The site on Clostridium botulinum small ribosomal subunit protein uS17 poses a mixed chemical problem: its strands carry aliphatic side chains among lysines, arginines and glutamates, so a binder has to cover greasy surface while accommodating charges of both signs. Our starting design is a 67-residue minibinder that meets the site with helices 1 and 3. All structures and outcomes here are computed predictions, plausible but unverified by measurement.

Target sequence: MERSNRKTRIGRVVSNKMDKTIVVAVETKVRHPLYGKIMNRTTKFKAHDENNAANINDKVLIMETRPLSKQKRWRLVEVVEKAK

Starting binder: GEEEEEEEEREQILLQLFVEVLEAIRREGPGSPEARRRVDEALRLFERDPSETARIMIRVLRRKMAR

This is the structural model for those sequences.
């Protein structure tokens, strides 16, 4: 049994142009270091999609994995909501 | 601060539980007593959380267990 300390994110697919690779936009909340207020930051991650299951605008769950390439450190776990 | 870190930490705990439950359903099938037990436990926790993320997780689990 494996318990993971790997980070998990939900985001929206913004690109699936490359085979078995999606780009996912994730909003996170950060505290502004100067003003102290909570702000939204959007970060894009490349994730592995072995079956090409995710399409643009799908809401997906991704999880950290060992680096698959220099820029791909996440994998698709689930398409949680399909785009209309 | 500490409040933001607690909120992010809670979200990560819920998301990690969600992944574990999804994998249990995939591994054992939605009819498995163990998978259903894990889903029921997770739903109780998610239903207490008012976040949009929790609502999404509930919707997905209910959809997967309805089949």
């Amino acid at each position: 049994m494996e318990r993971s300390n790997r980070k998990t994110r939900i985001g929206r697919v913004v690109s699936n142009k490359m085979d078995k690779t999606i780009v996912v936009a994730v909003e996170t909340k950060v505290r502004h270091p100067l003003y102290g207020k909570i702000m939204n930051r959007t970060t894009k991650f490349k994730a592995h999609d072995e079956n090409n299951a995710a399409n643009i605008n799908d809401k997906v769950l991704i999880m950290e994995t060992r680096p698959l390439s220099k820029q791909k450190r996440w994998r698709l776990v689930e398409v949680v909501e399909k785009a209309k | 601060g500490e409040e933001e870190e607690e909120e992010e930490e809670r979200e990560q705990i819920l998301l990690q539980l969600f992944v574990e439950v999804l994998e249990a359903i995939r591994r054992e099938g939605p009819g498995s007593p163990e998978a259903r037990r894990r889903v029921d436990e997770a739903l109780r926790l998610f239903e207490r959380d008012p976040s949009e993320t929790a609502r999404i997780m509930i919707r997905v689990l209910r959809r997967k267990m309805a089949r």

## Mutant 1: E20Y

E20Y replaces a helix 1 glutamate that forms a salt bridge with target R3. The predicted outcome is better engagement, so this becomes the baseline, the design on which we build. The tyrosine finds no steady partner, and binder E52 also loses its bridge to target K59, so the contacts do not explain the gain.

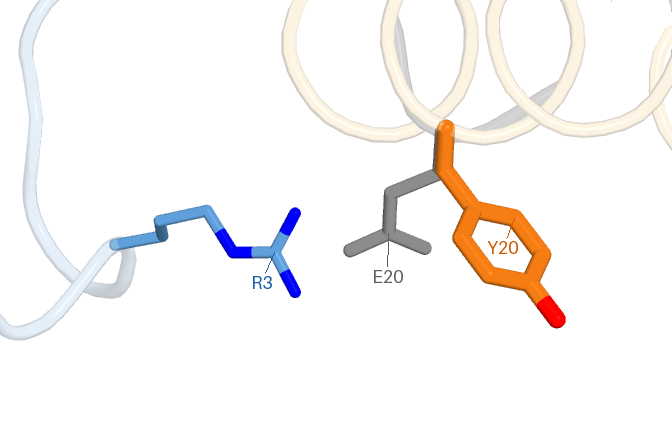
E20Y near target R3, with the old side chain gray, the new one orange and the target residue blue. Here and below, any dashes link polar atoms that lie close in one sampled model; the text counts only contacts that most of the models share.

## Mutant 2: Q16K, E23A, V60A

Binder Q16 hydrogen-bonds to the backbone of target R6, E23 pairs with target R75, and V60, on helix 3, rests against target V80. After Q16K, E23A and V60A, the binder is expected to gain affinity, and all three are kept. The lysine preserves the backbone bond, A60 still reaches target V80, and the R75 bridge disappears. Binder E8 picks up a bridge to target R9, which may help, but no single mutation can take the credit.

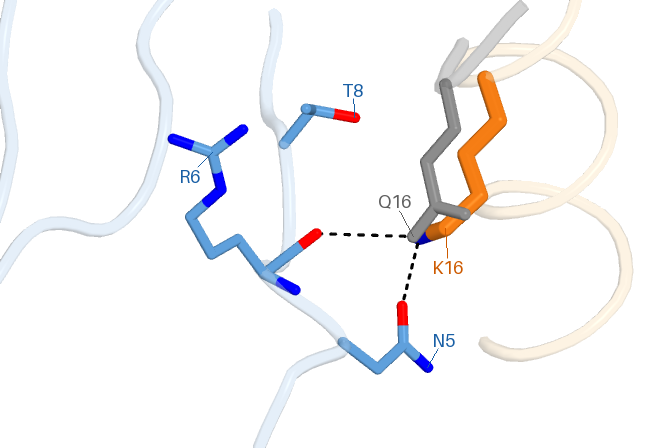
Q16K with target N5, R6 and T8.

## Mutant 3: T53D, A54S

T53D and A54S alter neighbors on helix 3, where the threonine grazes target I10 and the alanine has no steady contact. The pair is predicted to bind better than the baseline and is carried forward. Neither new residue touches more than its predecessor. Binder V19 regains packing against target L61, so the effect may be indirect.

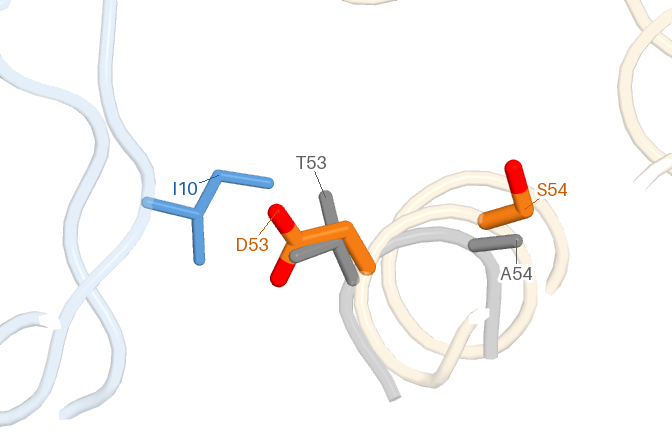
T53D and A54S beside target I10.

## Mutant 4: E8D, K16N, R26K

E8D, K16N and R26K shorten three helix 1 side chains that engage target R9, the R6 backbone and E78, respectively. According to the prediction, they make the binder far worse at holding the target, and the baseline stands. Both salt bridges survive, but N16 only brushes target R6 and T8. Losing that backbone bond is a plausible cause, although it is not isolated here.

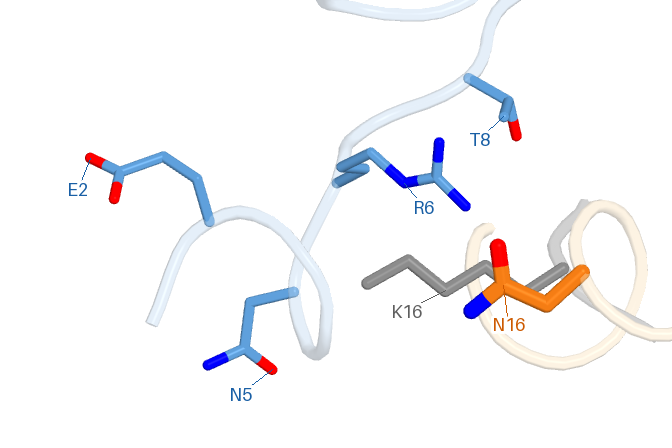
K16N with target E2, N5, R6 and T8.

## Mutant 5: A23E

A23E restores the original glutamate where alanine makes no lasting contact. Modelled engagement is essentially unchanged, so alanine stays. The glutamate does not recover its bridge to target R75, which suggests that this position contributes little.

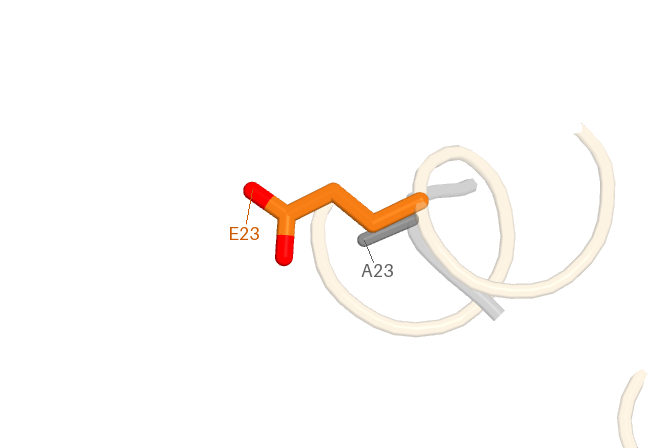
A23E, with no target residue close enough to draw.

## Mutant 6: F18Q, A60Y

F18Q removes a helix 1 ring lying against target L61 and V80, while A60Y enlarges a residue that just reaches target V80. The expected loss of affinity is large, and both are discarded. No reliable binding arrangement emerges, so there are no contacts to read. A polar amide beside hydrophobic surface, a crowding tyrosine, or both could be responsible.

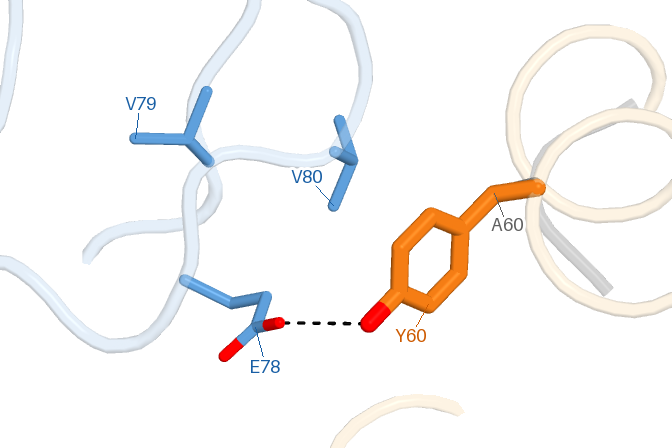
A60Y with target E78, V79 and V80.

## Mutant 7: E2S, E4L, R62E

Of the residues changed by E2S, E4L and R62E, only binder E4 meets the target, lightly, at V30 and R31. The mutant is predicted to bind better and becomes the baseline. Near the start of helix 1, L4 now nestles against target V30, R31 and I38. Leucine suits those aliphatic groups and the arginine's hydrocarbon stem, a likely source of the gain. Binder S2 and E62 make no steady contacts, but their contributions cannot be separated out.

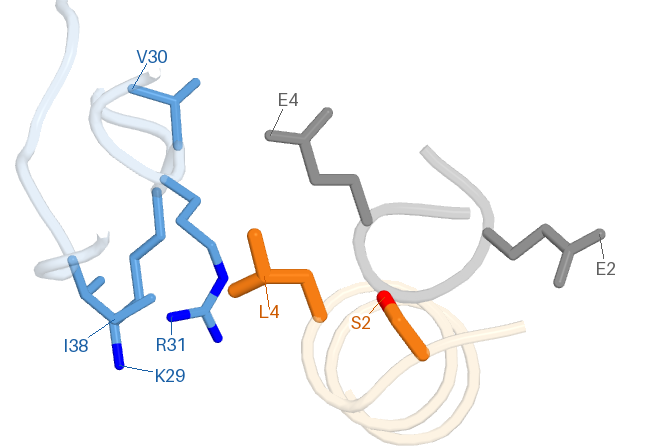
E4L and E2S with target K29, V30, R31 and I38.

## Mutant 8: L22R

L22R puts a positive charge on helix 1 where leucine leans against target E78. In the prediction, this makes the binder much worse at holding the target, so leucine remains. The arginine does bridge to target E78, and it both packs against target V77 and bonds to its backbone. However, binder E8, Q12 and V19 lose contacts with target R9, K7 and L61, respectively. Accommodating the arginine seems to cost more along the helix than it earns locally.

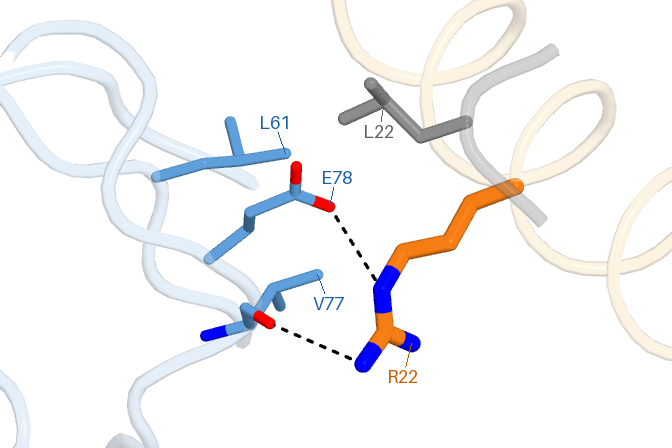
L22R with target L61, V77 and E78.

## Mutant 9: E7Q, L15Q, K16H

Binder E7 skims target K29, L15 covers target T8 and I10, and K16 bonds to the target R6 backbone. The computed outcome of E7Q, L15Q and K16H is no appreciable change, and none is kept. Q15 retains the packing and adds a hydrogen bond to target T8, while H16 keeps the backbone bond and also lies against that threonine. Both apparently do their predecessors' jobs.

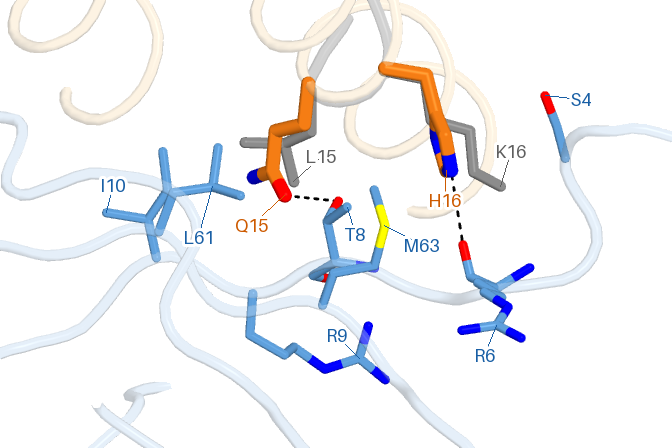
L15Q and K16H with target residues including R6, T8 and I10.

## Mutant 10: E8L

E8L removes the carboxylate that pairs with target R9. Predicted affinity is about level with the baseline, which is retained. The leucine only grazes target K29, but binder E7 now forms a salt bridge to that lysine, perhaps offsetting the lost pair.

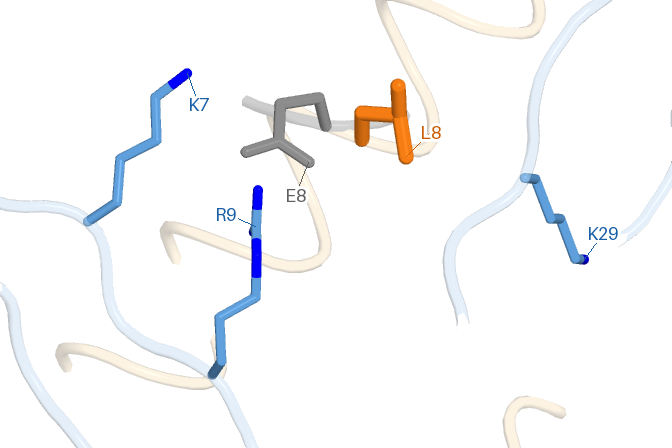
E8L with target K7, R9 and K29.

## Mutant 11: E7Q, E8I, F18W

E7Q, E8I and F18W alter the light touch on target K29, the bridge to target R9 and the ring over target L61 and V80. Predicted binding is far worse, with no trustworthy placement of the binder, and the set is dropped. Since E7Q and an aliphatic residue at position 8 are each tolerated in earlier mutants, suspicion falls on the tryptophan's bulk.

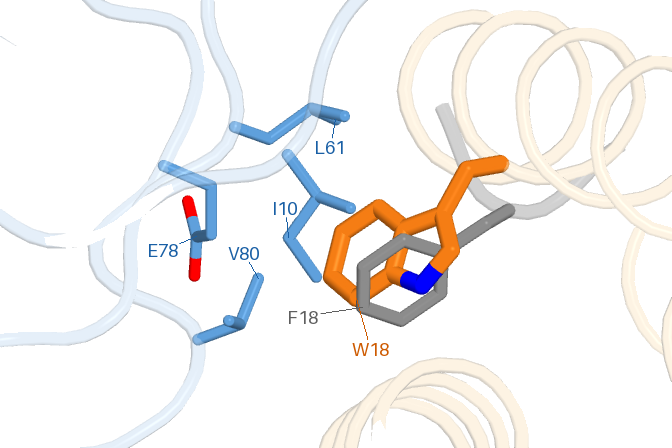
F18W with target I10, L61, E78 and V80.

## Mutant 12: F18A

F18A cuts that same ring, which covers target L61 and V80, back to a methyl. According to the prediction, the binder holds the target about as well, and the baseline is unchanged. Alanine scarcely reaches target L61, but binder L15, V19 and M57 gain packing against target R9, V77 and V80, respectively. Neighbors apparently make up for the missing ring.

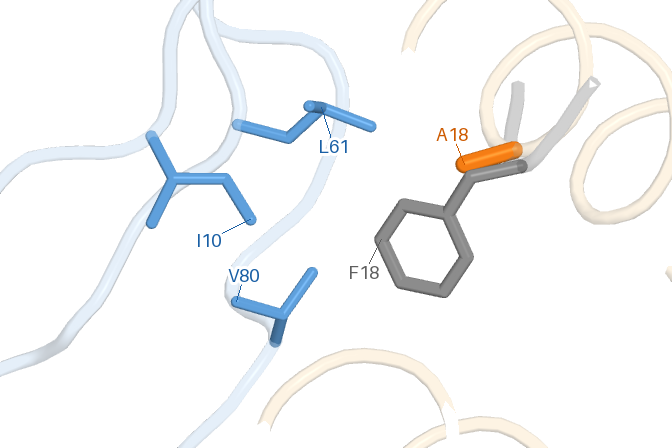
F18A with target I10, L61 and V80.

## Mutant 13: E52W, M57L, K64Y

On helix 3, E52 brushes target K59, M57 sits against target I10 and K64 bridges to target E78. The modelled outcome of E52W, M57L and K64Y is a large loss, so all are rejected. W52 has no steady partner, L57 makes only glancing contacts, and Y64 trades the salt bridge for a hydrogen bond and packing. Binder L15 and I56 also let go of target I10. Uncovering that isoleucine and losing the charge pair may both matter.

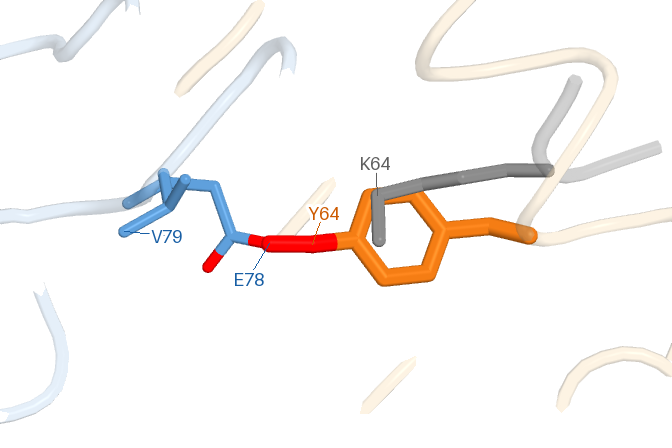
K64Y with target E78 and V79.

## Mutant 14: E7A, E9R

E7A and E9R replace two helix 1 glutamates, the first just touching target K29 and the second without a steady partner. Expected affinity stays roughly the same, and neither is adopted. The alanine makes no lasting contact and the arginine merely skims target E2, consistent with both positions being peripheral.

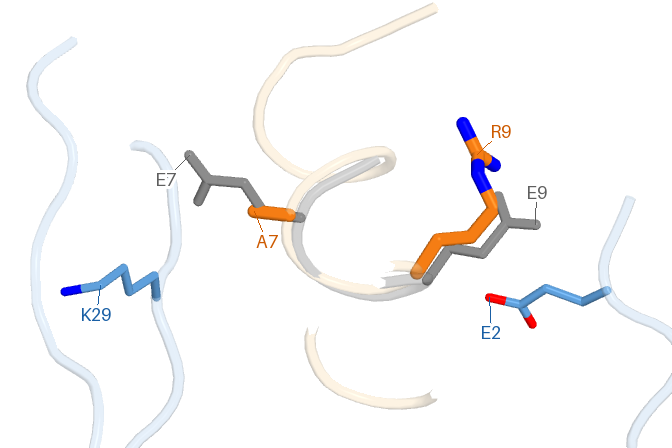
E7A and E9R with target E2 and K29.

## Mutant 15: E8W, F18W, R26F

E8W and R26F put aromatics in place of the partners of target R9 and E78, and F18W enlarges the ring over target L61 and V80. The mutant is predicted to bind far worse than the baseline and is set aside. It adopts no dependable position on the target. Tryptophan at 18 is again a suspect, though removing two salt bridges could also contribute.

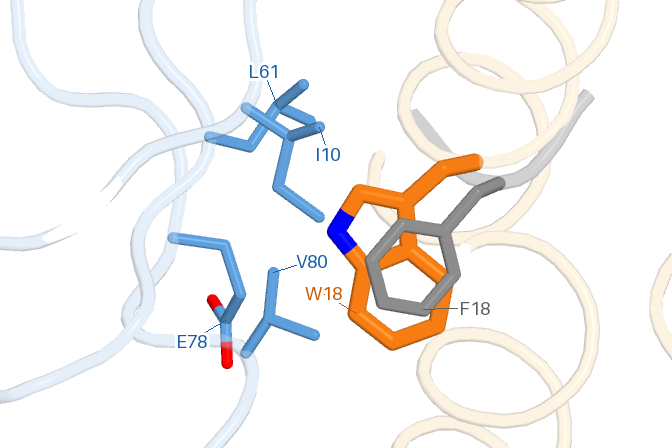
F18W beside target I10, L61, E78 and V80.

## Mutant 16: E11Q, F18G, A24V

E11Q, F18G and A24V all fall on helix 1, where E11 grazes target R9, F18 lies on target L61 and V80, and A24 has no steady contact. The prediction makes the binder slightly better at holding the target, and all three are kept. None of the new residues contacts it steadily, but binder L15 gains packing on target R9, and V19 on target V77, as with F18A. Removing the ring may let the helix settle, although glycine alone cannot be credited.

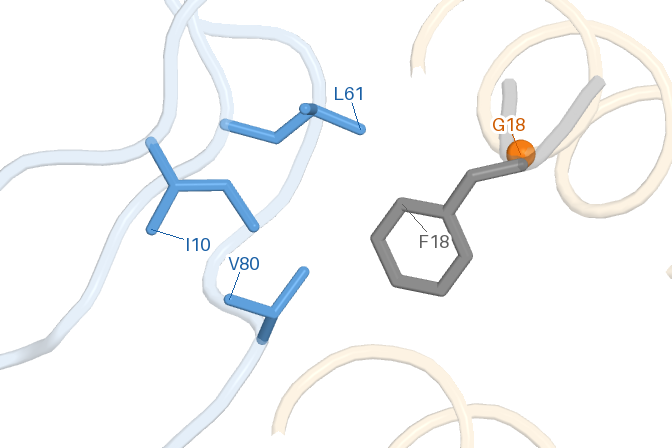
F18G with target I10, L61 and V80.

## What the target wants

Mutant 16 is the best design overall, with predicted binding far better than that of the start.

Final binder: GSELEEEEERQQILLKLGVYVLAVIRREGPGSPEARRRVDEALRLFERDPSEDSRIMIRALERKMAR

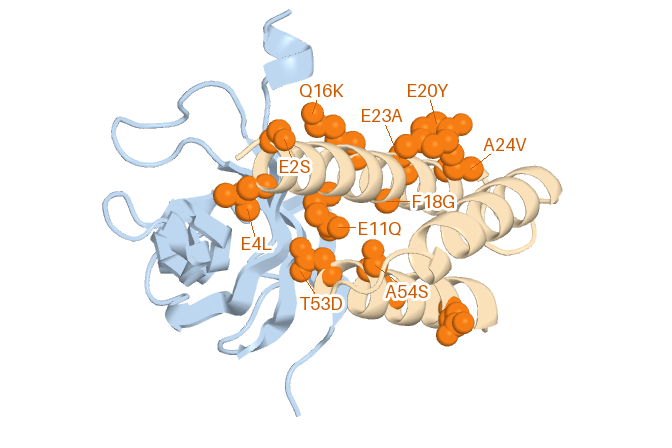
The final complex, with the target pale blue, the binder pale orange and side chains that differ from the start as orange spheres.

The predictions favor moderately sized nonpolar side chains across the strands: binder L4 against target K29, V30 and I38; L15, I56 and M57 around target I10; and V19 against target L61, M63 and V77. Glutamine also appears tolerable at 15. Binder Q12 and K16 hydrogen-bond to the target backbone at T8 and R6, and at position 16 glutamine and histidine make that bond too, whereas asparagine does not.

Around the target's acidic residues, the favored design keeps basic partners, R26 and K64 for target E78 and R59 for target E81, but leucine at 22. An arginine there is predicted to cost a great deal despite its new salt bridge, while the bridge from binder E8 appears dispensable.

Binder position 18 can be very small, and alanine suffices at 60. The predictions argue against tryptophan at 18, against combining glutamine at 18 with tyrosine at 60, and against changes that uncover target I10, though each of these warnings rests on mutants carrying several mutations.